The binder covered a mixed surface on a nucleotidyltransferase domain-containing protein from Aeromonas. Short strands there presented aromatic and aliphatic side chains, with a small helix to one side and loops rich in aspartate and glutamate around them. We began with an arginine-rich, helical minibinder of 81 residues.

Target sequence: MPNIPEFACVFIDKLTLISPPPSAIWLMGSYANNRNNSNSDVDLLIFGSEAFLSALEPQVSKPHKIDCLVVFNDVDFRDPWQDKRGSLKEWQWRLESERVSKYKGTSFTEGNDEDGAYIVERTEHAILIWPPCPHR

Starting binder: RLGRLIRRLRRIPRDFDFNERERRRVRRLLRLARQILEATRRGKPFGNESYRRAVRTLRRRLFRFRRRVVRRERRRRRRRQ

This is the structural model for those sequences.
């Protein structure tokens, strides 16, 4: 399991207690791809029902330093607290294994003043963090 | 807020006579601004951290660029007087 901050672990626990609960929670972005630092947001992709999505916003406050997107029909998603929505088709989301998925991520790259700065697209992976891995 | 930055960037070439290096810098700033806008509009996995960093960088570079152009124009006017 990837090493994520305590505040994110607490938040994930809250998500799993919502009725109805999510079906899966994936870690993505910098934390899932070993590019995180102390200023990084925790990026979560949450699979659930429309009922879960409707229940989430009124019961849970928008967290600091955590980006949440809820996939509510297996492919379409939105942020529960902001006007941000989209489709996993645009990400080319695909399972690679039971606990790893691939997608086209974007990141901001800053060069020196002469080189400028730009948005880069690259294949990244997401890691399933809920339900937890069956132990041995 | 990003919309205001883009509009400001488009007006700058009209307000100042730029050399070739300065025109390249403005084109790079506009490219970054459009990339940020497109990434946010399409619902790509562009996290809030990356967005904040990109906008902050755009503002910082625009501010520095404008200061240099203003200073250059002030020096030009003084030498003519």
């Amino acid at each position: 399991m990837p090493n994520i901050p305590e505040f994110a672990c607490v938040f994930i626990d809250k998500l799993t207690l919502i009725s109805p609960p999510p079906s899966a929670i994936w870690l993505m972005g910098s934390y899932a791809n070993n590019r995180n630092n102390s200023n990084s947001d925790v990026d979560l992709l949450i699979f659930g029902s429309e009922a879960f999505l409707s229940a989430l916003e009124p019961q849970v406050s928008k967290p600091h330093k955590i980006d949440c997107l809820v996939v509510f029909n297996d492919v379409d998603f939105r942020d529960p607290w902001q006007d941000k929505r989209g489709s996993l088709k645009e990400w080319q989301w695909r399972l690679e294994s039971e606990r790893v998925s691939k997608y086209k991520g974007t990141s901001f790259t800053e060069g020196n003043d002469e080189d400028g700065a730009y948005i880069v697209e690259r294949t990244e992976h997401a890691i399933l963090i809920w339900p937890p891995c069956p132990h041995r | 807020r990003l919309g205001r930055l883009i509009r400001r960037l488009r007006r700058i070439p009209r307000d100042f006579d730029f050399n070739e290096r300065e025109r390249r810098r403005v084109r790079r700033l506009l490219r970054l601004a459009r990339q940020i806008l497109e990434a946010t509009r399409r619902g790509k996995p562009f996290g809030n951290e990356s967005y904040r960093r990109a906008v902050r960088t755009l503002r910082r570079r625009l501010f520095r660029f404008r200061r240099r152009v203003v200073r250059r124009e002030r020096r030009r006017r003084r030498r003519r007087q």

Every structure here was predicted, and every verdict on binding was computed from those structures, with nothing measured. Each mutant was built on, and compared with, the best design so far, which we call the template.

At the outset, the binder's second helix lay by target E114 and A117. The following loop, carrying P45 and F46, reached target W91, T106 and I119, and the third helix ran past target D67, D41, F108 and E110.

## Mutant 1

R28E + P45I + R52N + R61Q was predicted to bind worse, and the starting design remained the template. The mutant could not be placed reliably on the target, so only the old contacts can guide us. Binder R52 and R61 had formed salt bridges with target D41 and E110, R28 had hydrogen-bonded to the backbone of target E114, and P45 had rested against target W91. All were changed at once, so we cannot single out a cause.

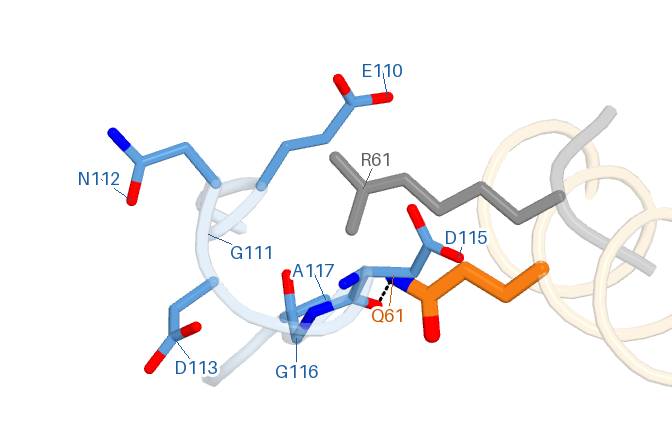
R61Q near target E110, G111, N112 and G116, with the old side chain in gray, the new one in orange and target residues in blue. Dashes in these pictures mark polar contacts in a single prediction; the text follows the consensus of the predictions, so the two can differ.

## Mutant 2

With S50D + A54S, predicted affinity was higher, and this became the template. Both positions lie in the third helix, facing target F108. Binder S50 had only grazed target S107 and F108, whereas D50 settled against both and hydrogen-bonded to the F108 backbone. Position 54 touched F108 as either alanine or serine. An aspartate can accept a hydrogen bond from an exposed backbone amide, which makes D50 the likelier contributor, though it was not tested alone.

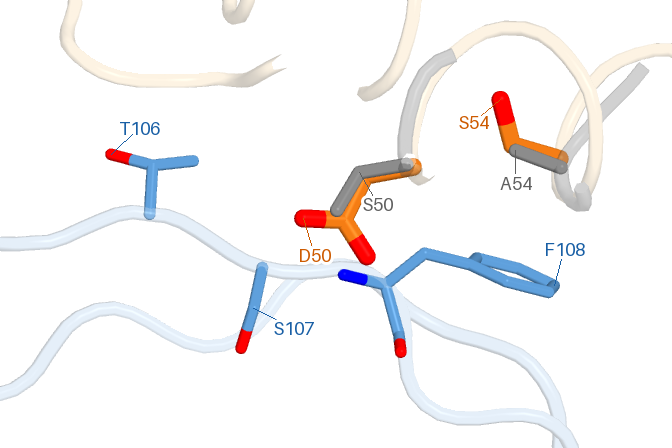
S50D and A54S beside target T106, S107 and F108.

## Mutant 3

Computed binding went down with E49K + D50S + R60I + R61L, and we kept the template. Returning binder position 50 to serine removed the bond to the target F108 backbone. Binder I60 gave up a salt bridge with target E110, although R53 gained one, and L61 could not reproduce arginine's bonds to the backbone of target D113 and E114. Binder K49 shifted to target N39. The result fitted a useful role for D50, but the other mutations may have mattered too.

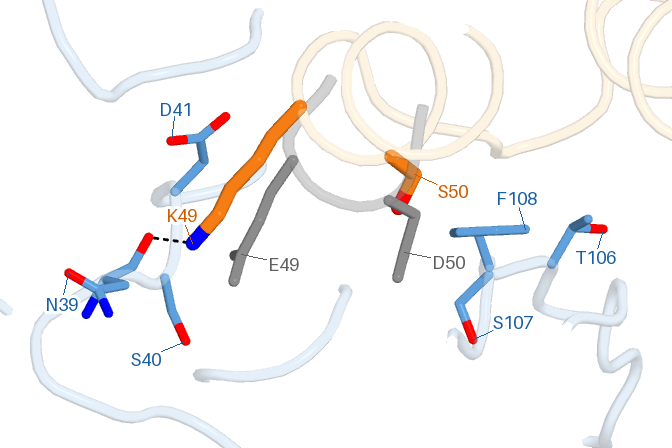
E49K and D50S with target N39, S40, D41, S107 and F108.

## Mutant 4

K44L left predicted affinity essentially unchanged, so the template stayed. In the binder's loop, lysine had formed a salt bridge with target E121, while leucine made only glancing contacts. Meanwhile binder R42 paired with target E90, and binder I36 met target I119. These gains may have offset the loss, or the original salt bridge may have been worth little.

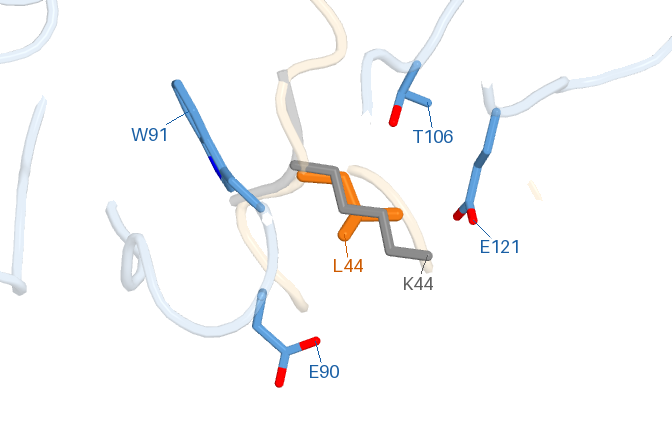
K44L among target E90, W91, T106 and E121.

## Mutant 5

R61D was predicted to bind better and was carried forward. In the template, this third-helix arginine had bonded to the backbone of target D113 and E114. The aspartate made no lasting contact, and a negative charge beside an acidic loop hardly looks attractive. Elsewhere, though, binder L32 and I36 gained contacts with target Y118 and I119, while R25 and R28 lost salt bridges. Perhaps the second helix seated differently, but the contacts at position 61 do not explain the gain.

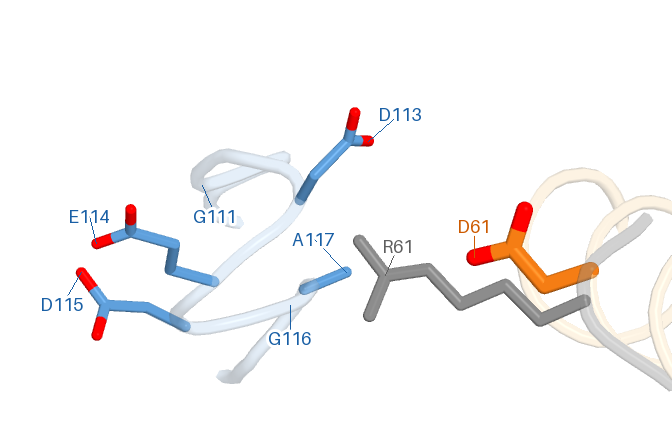
R61D beside the target loop containing D113, E114, D115 and G116.

## Mutant 6

R8F + R28Q + E38R + T57V raised computed binding and gave us a new template. Binder Q28, in the second helix, hydrogen-bonded to the backbones of both target E114 and D115, where arginine had bonded only to E114. Binder V57 kept threonine's contact with target F108 and also reached E110. Positions 8 and 38 stayed clear of the target, while binder K44 gained a salt bridge with target E90. An amide suits exposed backbone and a valine suits an aromatic ring, but the credit belongs to the set.

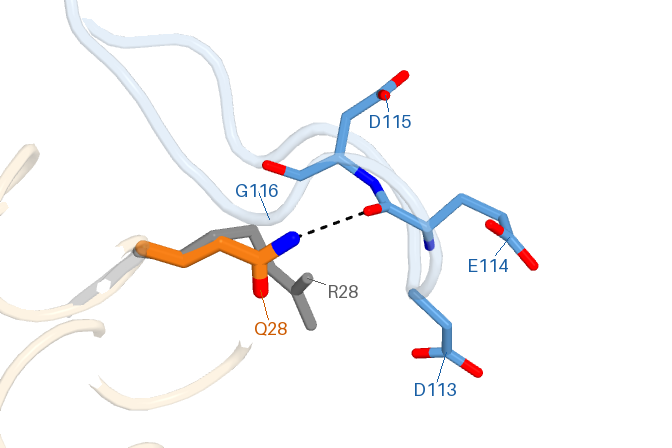
R28Q with target D113, E114, D115 and G116.

## Mutant 7

For I12V, predicted affinity was about the same, and the mutation was not kept. Binder position 12 lies in the first helix and did not engage the target with either side chain. Removing a methyl group there apparently mattered little.

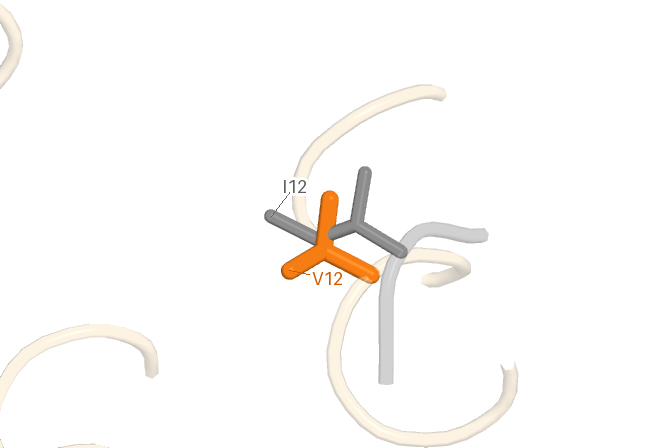
I12V, with no target residue near enough to be drawn.

## Mutant 8

R25A + Q28R + I36E + E49L was predicted to bind far worse, and the template stood. No trustworthy bound arrangement emerged. Binder I36 had lain against target I119, so glutamate would put a charge at a hydrophobic contact, a plausible source of trouble. But the mutant also replaced binder Q28, with its backbone bonds, E49, which had bonded to the backbone of target D41, and R25, which had brushed target G116. Their effects cannot be separated.

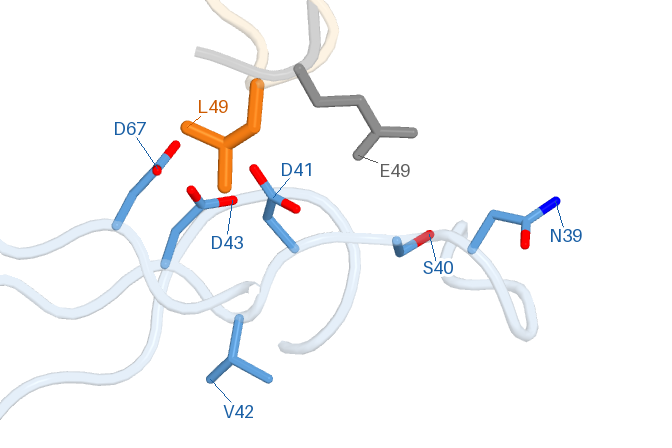
E49L near target N39, S40 and D41, with the mutant laid onto the template's pose.

## Mutant 9

Computed binding held steady with R42L + K44L + P45A + E49R, and the template was retained. Binder L44 lost lysine's salt bridges to target E90 and E121, and position 42 only skimmed E90 before and after. Binder A45 still touched target W91 and Y103 and made a backbone hydrogen bond with T106. Binder R49 traded a position beside the similarly charged target D41 for a bond to the N39 backbone. Either each change was mild, or gains and losses cancelled.

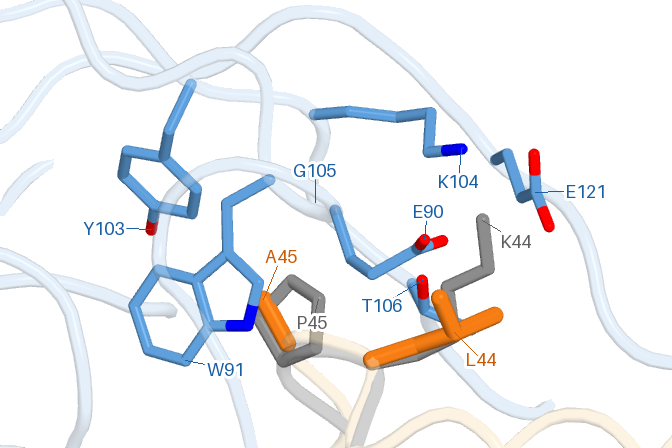
P45A and K44L with target E90, W91, Y103, T106 and E121.

## Mutant 10

With R42L + F46I, predicted affinity was far lower, and both mutations were dropped. Binder F46 had spread its ring across target T106, S107, F108 and I119. Isoleucine held on to the backbone bond with target K84 and added one to T106, but its side chain reached only I119. Neighbouring binder K44 and P45 also lost contact with T106. Since R42L had been tolerated in mutant 9, suspicion falls on F46I, whose shorter, branched side chain probably left this site underfilled.

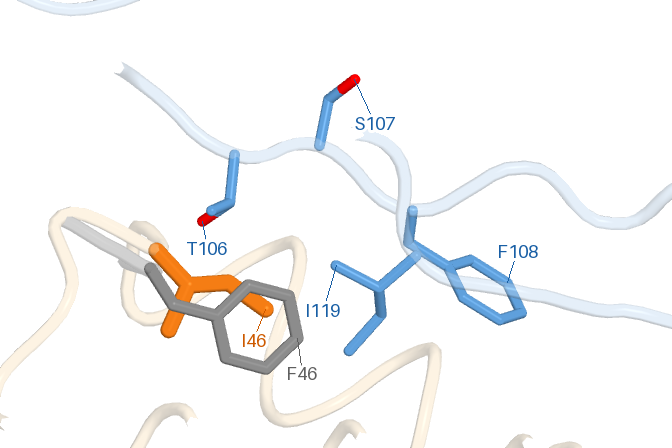
F46I against target T106, S107, F108 and I119.

## Mutant 11

R41E lowered computed binding, leaving the template in place. Neither residue at this second-helix position of the binder held a contact with the target. Nearby, however, binder K44 lost its salt bridges with target E90 and E121. Added negative charge may have been unwelcome near this acidic surface. Those salt bridges had been dispensable in mutant 9, though, so their loss is an incomplete explanation.

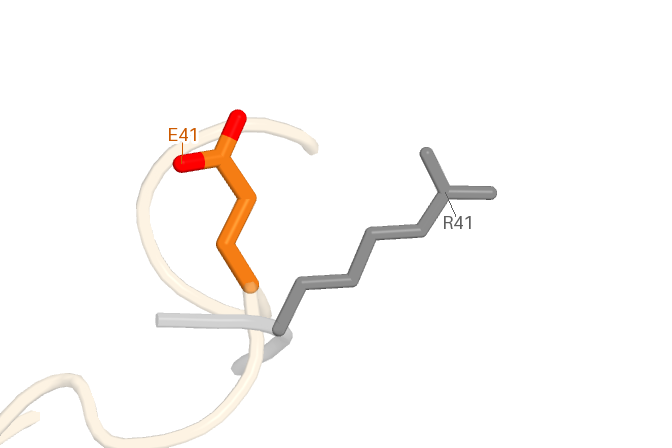
R41E, which has no target residue close enough to show.

## Mutant 12

V26Y + A39I + K44L + E49R was predicted to bind better and became the template. Binder A39 had scarcely reached target T106, whereas isoleucine extended from the second helix to both T106 and I119. Binder L44 leaned on target E90, which now paired with binder R42. Binder R49 again bonded to the backbone of target N39, and Y26 did not engage the target. K44L and E49R had appeared in a mutant with no net change, so better hydrophobic filling by I39 is an appealing explanation, though unproven.

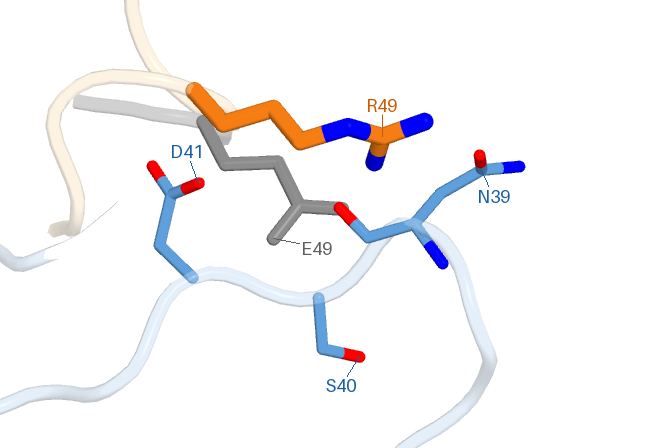
E49R beside target N39, S40 and D41.

## Mutant 13

I39V was predicted to bind about as well as the template, which we kept. The smaller binder valine still met target I119 but no longer T106, which binder L44 now touched. If position 39 helped in the previous mutant, a valine reaching I119 seemed to be enough.

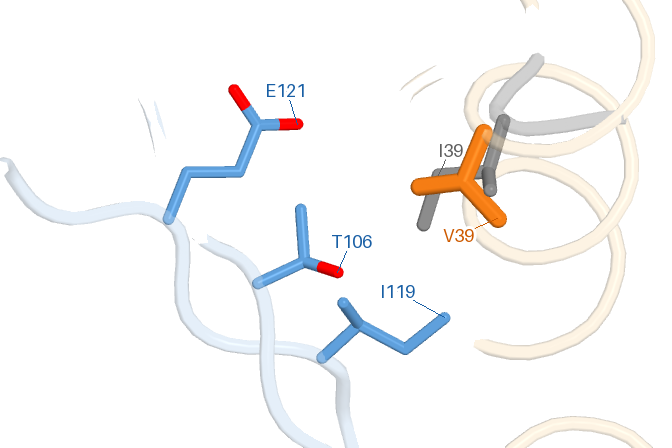
I39V with target T106, I119 and E121.

## Mutant 14

Computed binding went down sharply with L32Y + S54I, and neither was adopted. Binder position 32 touched target F108, A117, Y118 and I119 before and after, and position 54 still touched F108. Around them, binder R31 lost target Y118, and L44 moved from target E90 toward K104 and T106. Both new side chains were larger, so they may have crowded the space around F108 and displaced the binder.

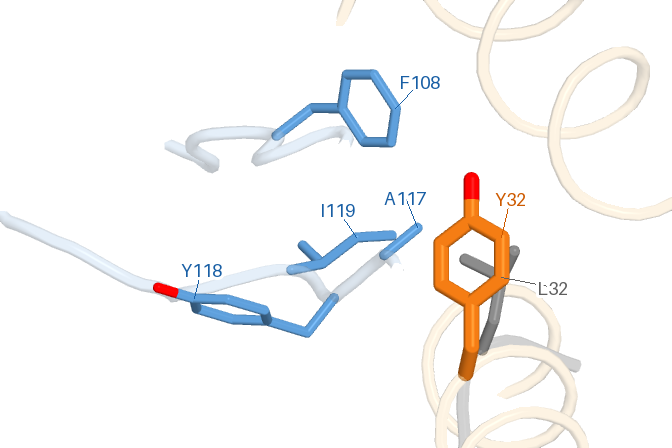
L32Y among target F108, A117, Y118 and I119.

## Mutant 15

L32Y alone was predicted to bind worse, so the template again stayed. Tyrosine had the same target neighbours as leucine, but binder Q28 and R31 lost their bonds to the target D115 backbone, and R31 lost its contact with Y118. The larger ring probably held the second helix away from that loop. The drop was smaller than in mutant 14, suggesting that S54I had carried a cost of its own there.

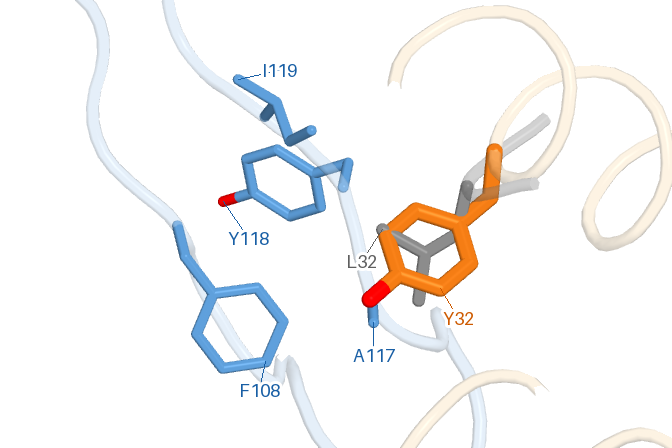
L32Y as a single mutation, beside target F108, A117, Y118 and I119.

## Mutant 16

F46W + V57R gave a far lower predicted affinity and was set aside. Binder W46 kept the backbone bond to target K84 and the contact with I119, but lost T106, S107 and F108, much as isoleucine had. Binder R57 gained a salt bridge and a backbone bond with target E110, while L32 lost contact with target F108. The new polar contacts evidently did not compensate. Tryptophan may have been the wrong shape for the site, although the arginine could also have disturbed it.

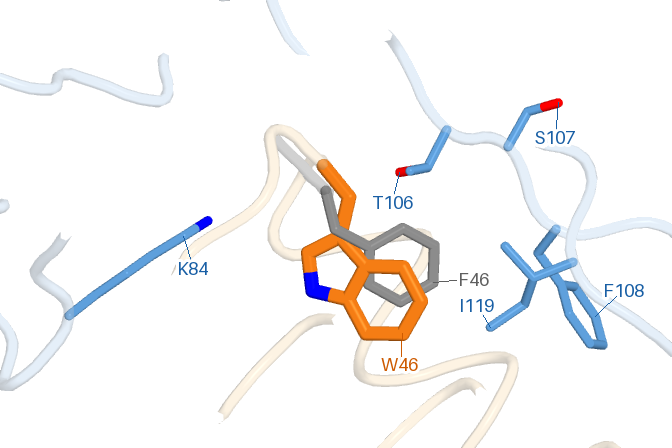
F46W with target K84, T106, S107, F108 and I119.

## Mutant 17

R31M + P45I + N48Y + D50Q was predicted to bind far worse, and the template was unchanged. Binder M31 let go of target D115 and Y118, and I45 lost proline's contacts with target W91 and Y103. Binder Y48 lay against target Q82 and K84 but gave up asparagine's hydrogen bonds to D67 and K84. Binder Q50 no longer bonded to the target F108 backbone. A new salt bridge from binder R49 to target D41 did not rescue these losses, whose individual weights remain unknown.

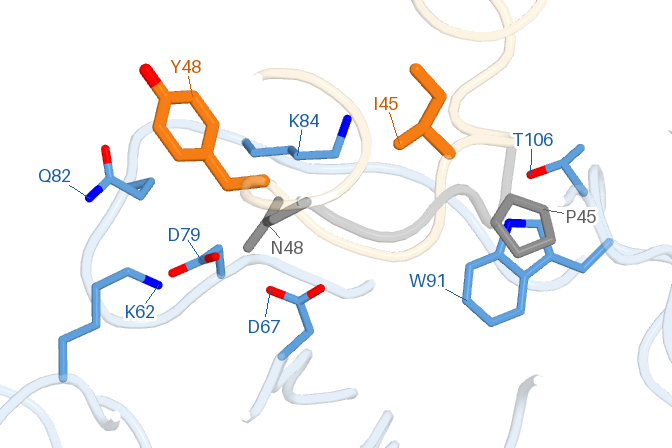
P45I and N48Y with target D67, Q82, K84, W91 and T106.

## What the predictions favor

The best design overall was mutant 12, which carried S50D + A54S, then R61D, then R8F + R28Q + E38R + T57V, and finally V26Y + A39I + K44L + E49R. It was predicted to bind far better than the starting design, with a confidently modelled interface.

Final binder: RLGRLIRFLRRIPRDFDFNERERRRYRQLLRLARQILRITRRGLPFGNRDYRRSVRVLRRDLFRFRRRVVRRERRRRRRRQ

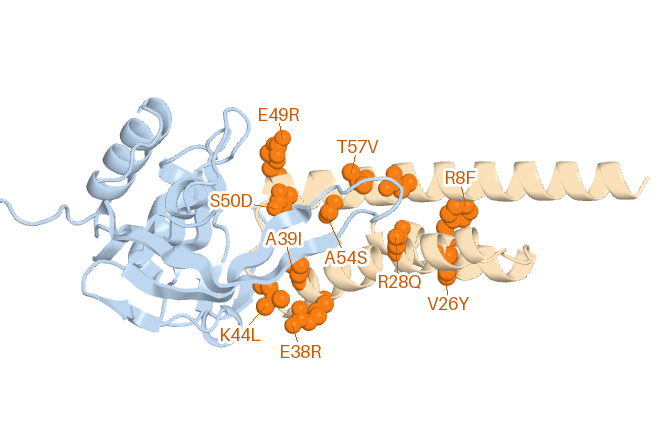
The final complex, with the target in pale blue, the binder in pale orange and the side chains that differ from the start as orange spheres.

The predictions favored a closely fitted hydrophobic centre over target T106, F108 and I119. On the binder, that meant phenylalanine at 46, leucine at 32, isoleucine or valine at 39, and compact residues at 54 and 57. Binder I36 was best left hydrophobic, and proline or alanine at 45 maintained contact with target W91 and Y103.

Around that centre, the favored designs offered hydrogen bonds, many to the target's backbone: binder Q28 and R31 to the E114 and D115 loop, R49 to N39, and D50 to F108, with binder N48 holding target D67 and K84. Most of these preferences came from combined mutations and remain inferences. Salt bridges were a less dependable guide, since binder K44 could be replaced, and aspartate was preferred to arginine at 61 despite the acidic loop nearby.

The predictions argued most directly against tyrosine at binder position 32 and glutamate at 41. More tentatively, they favored avoiding a change of shape at 46, extra bulk at 45, 54 or 57, a charge at 36, and the loss of the hydrogen bonds around the rim.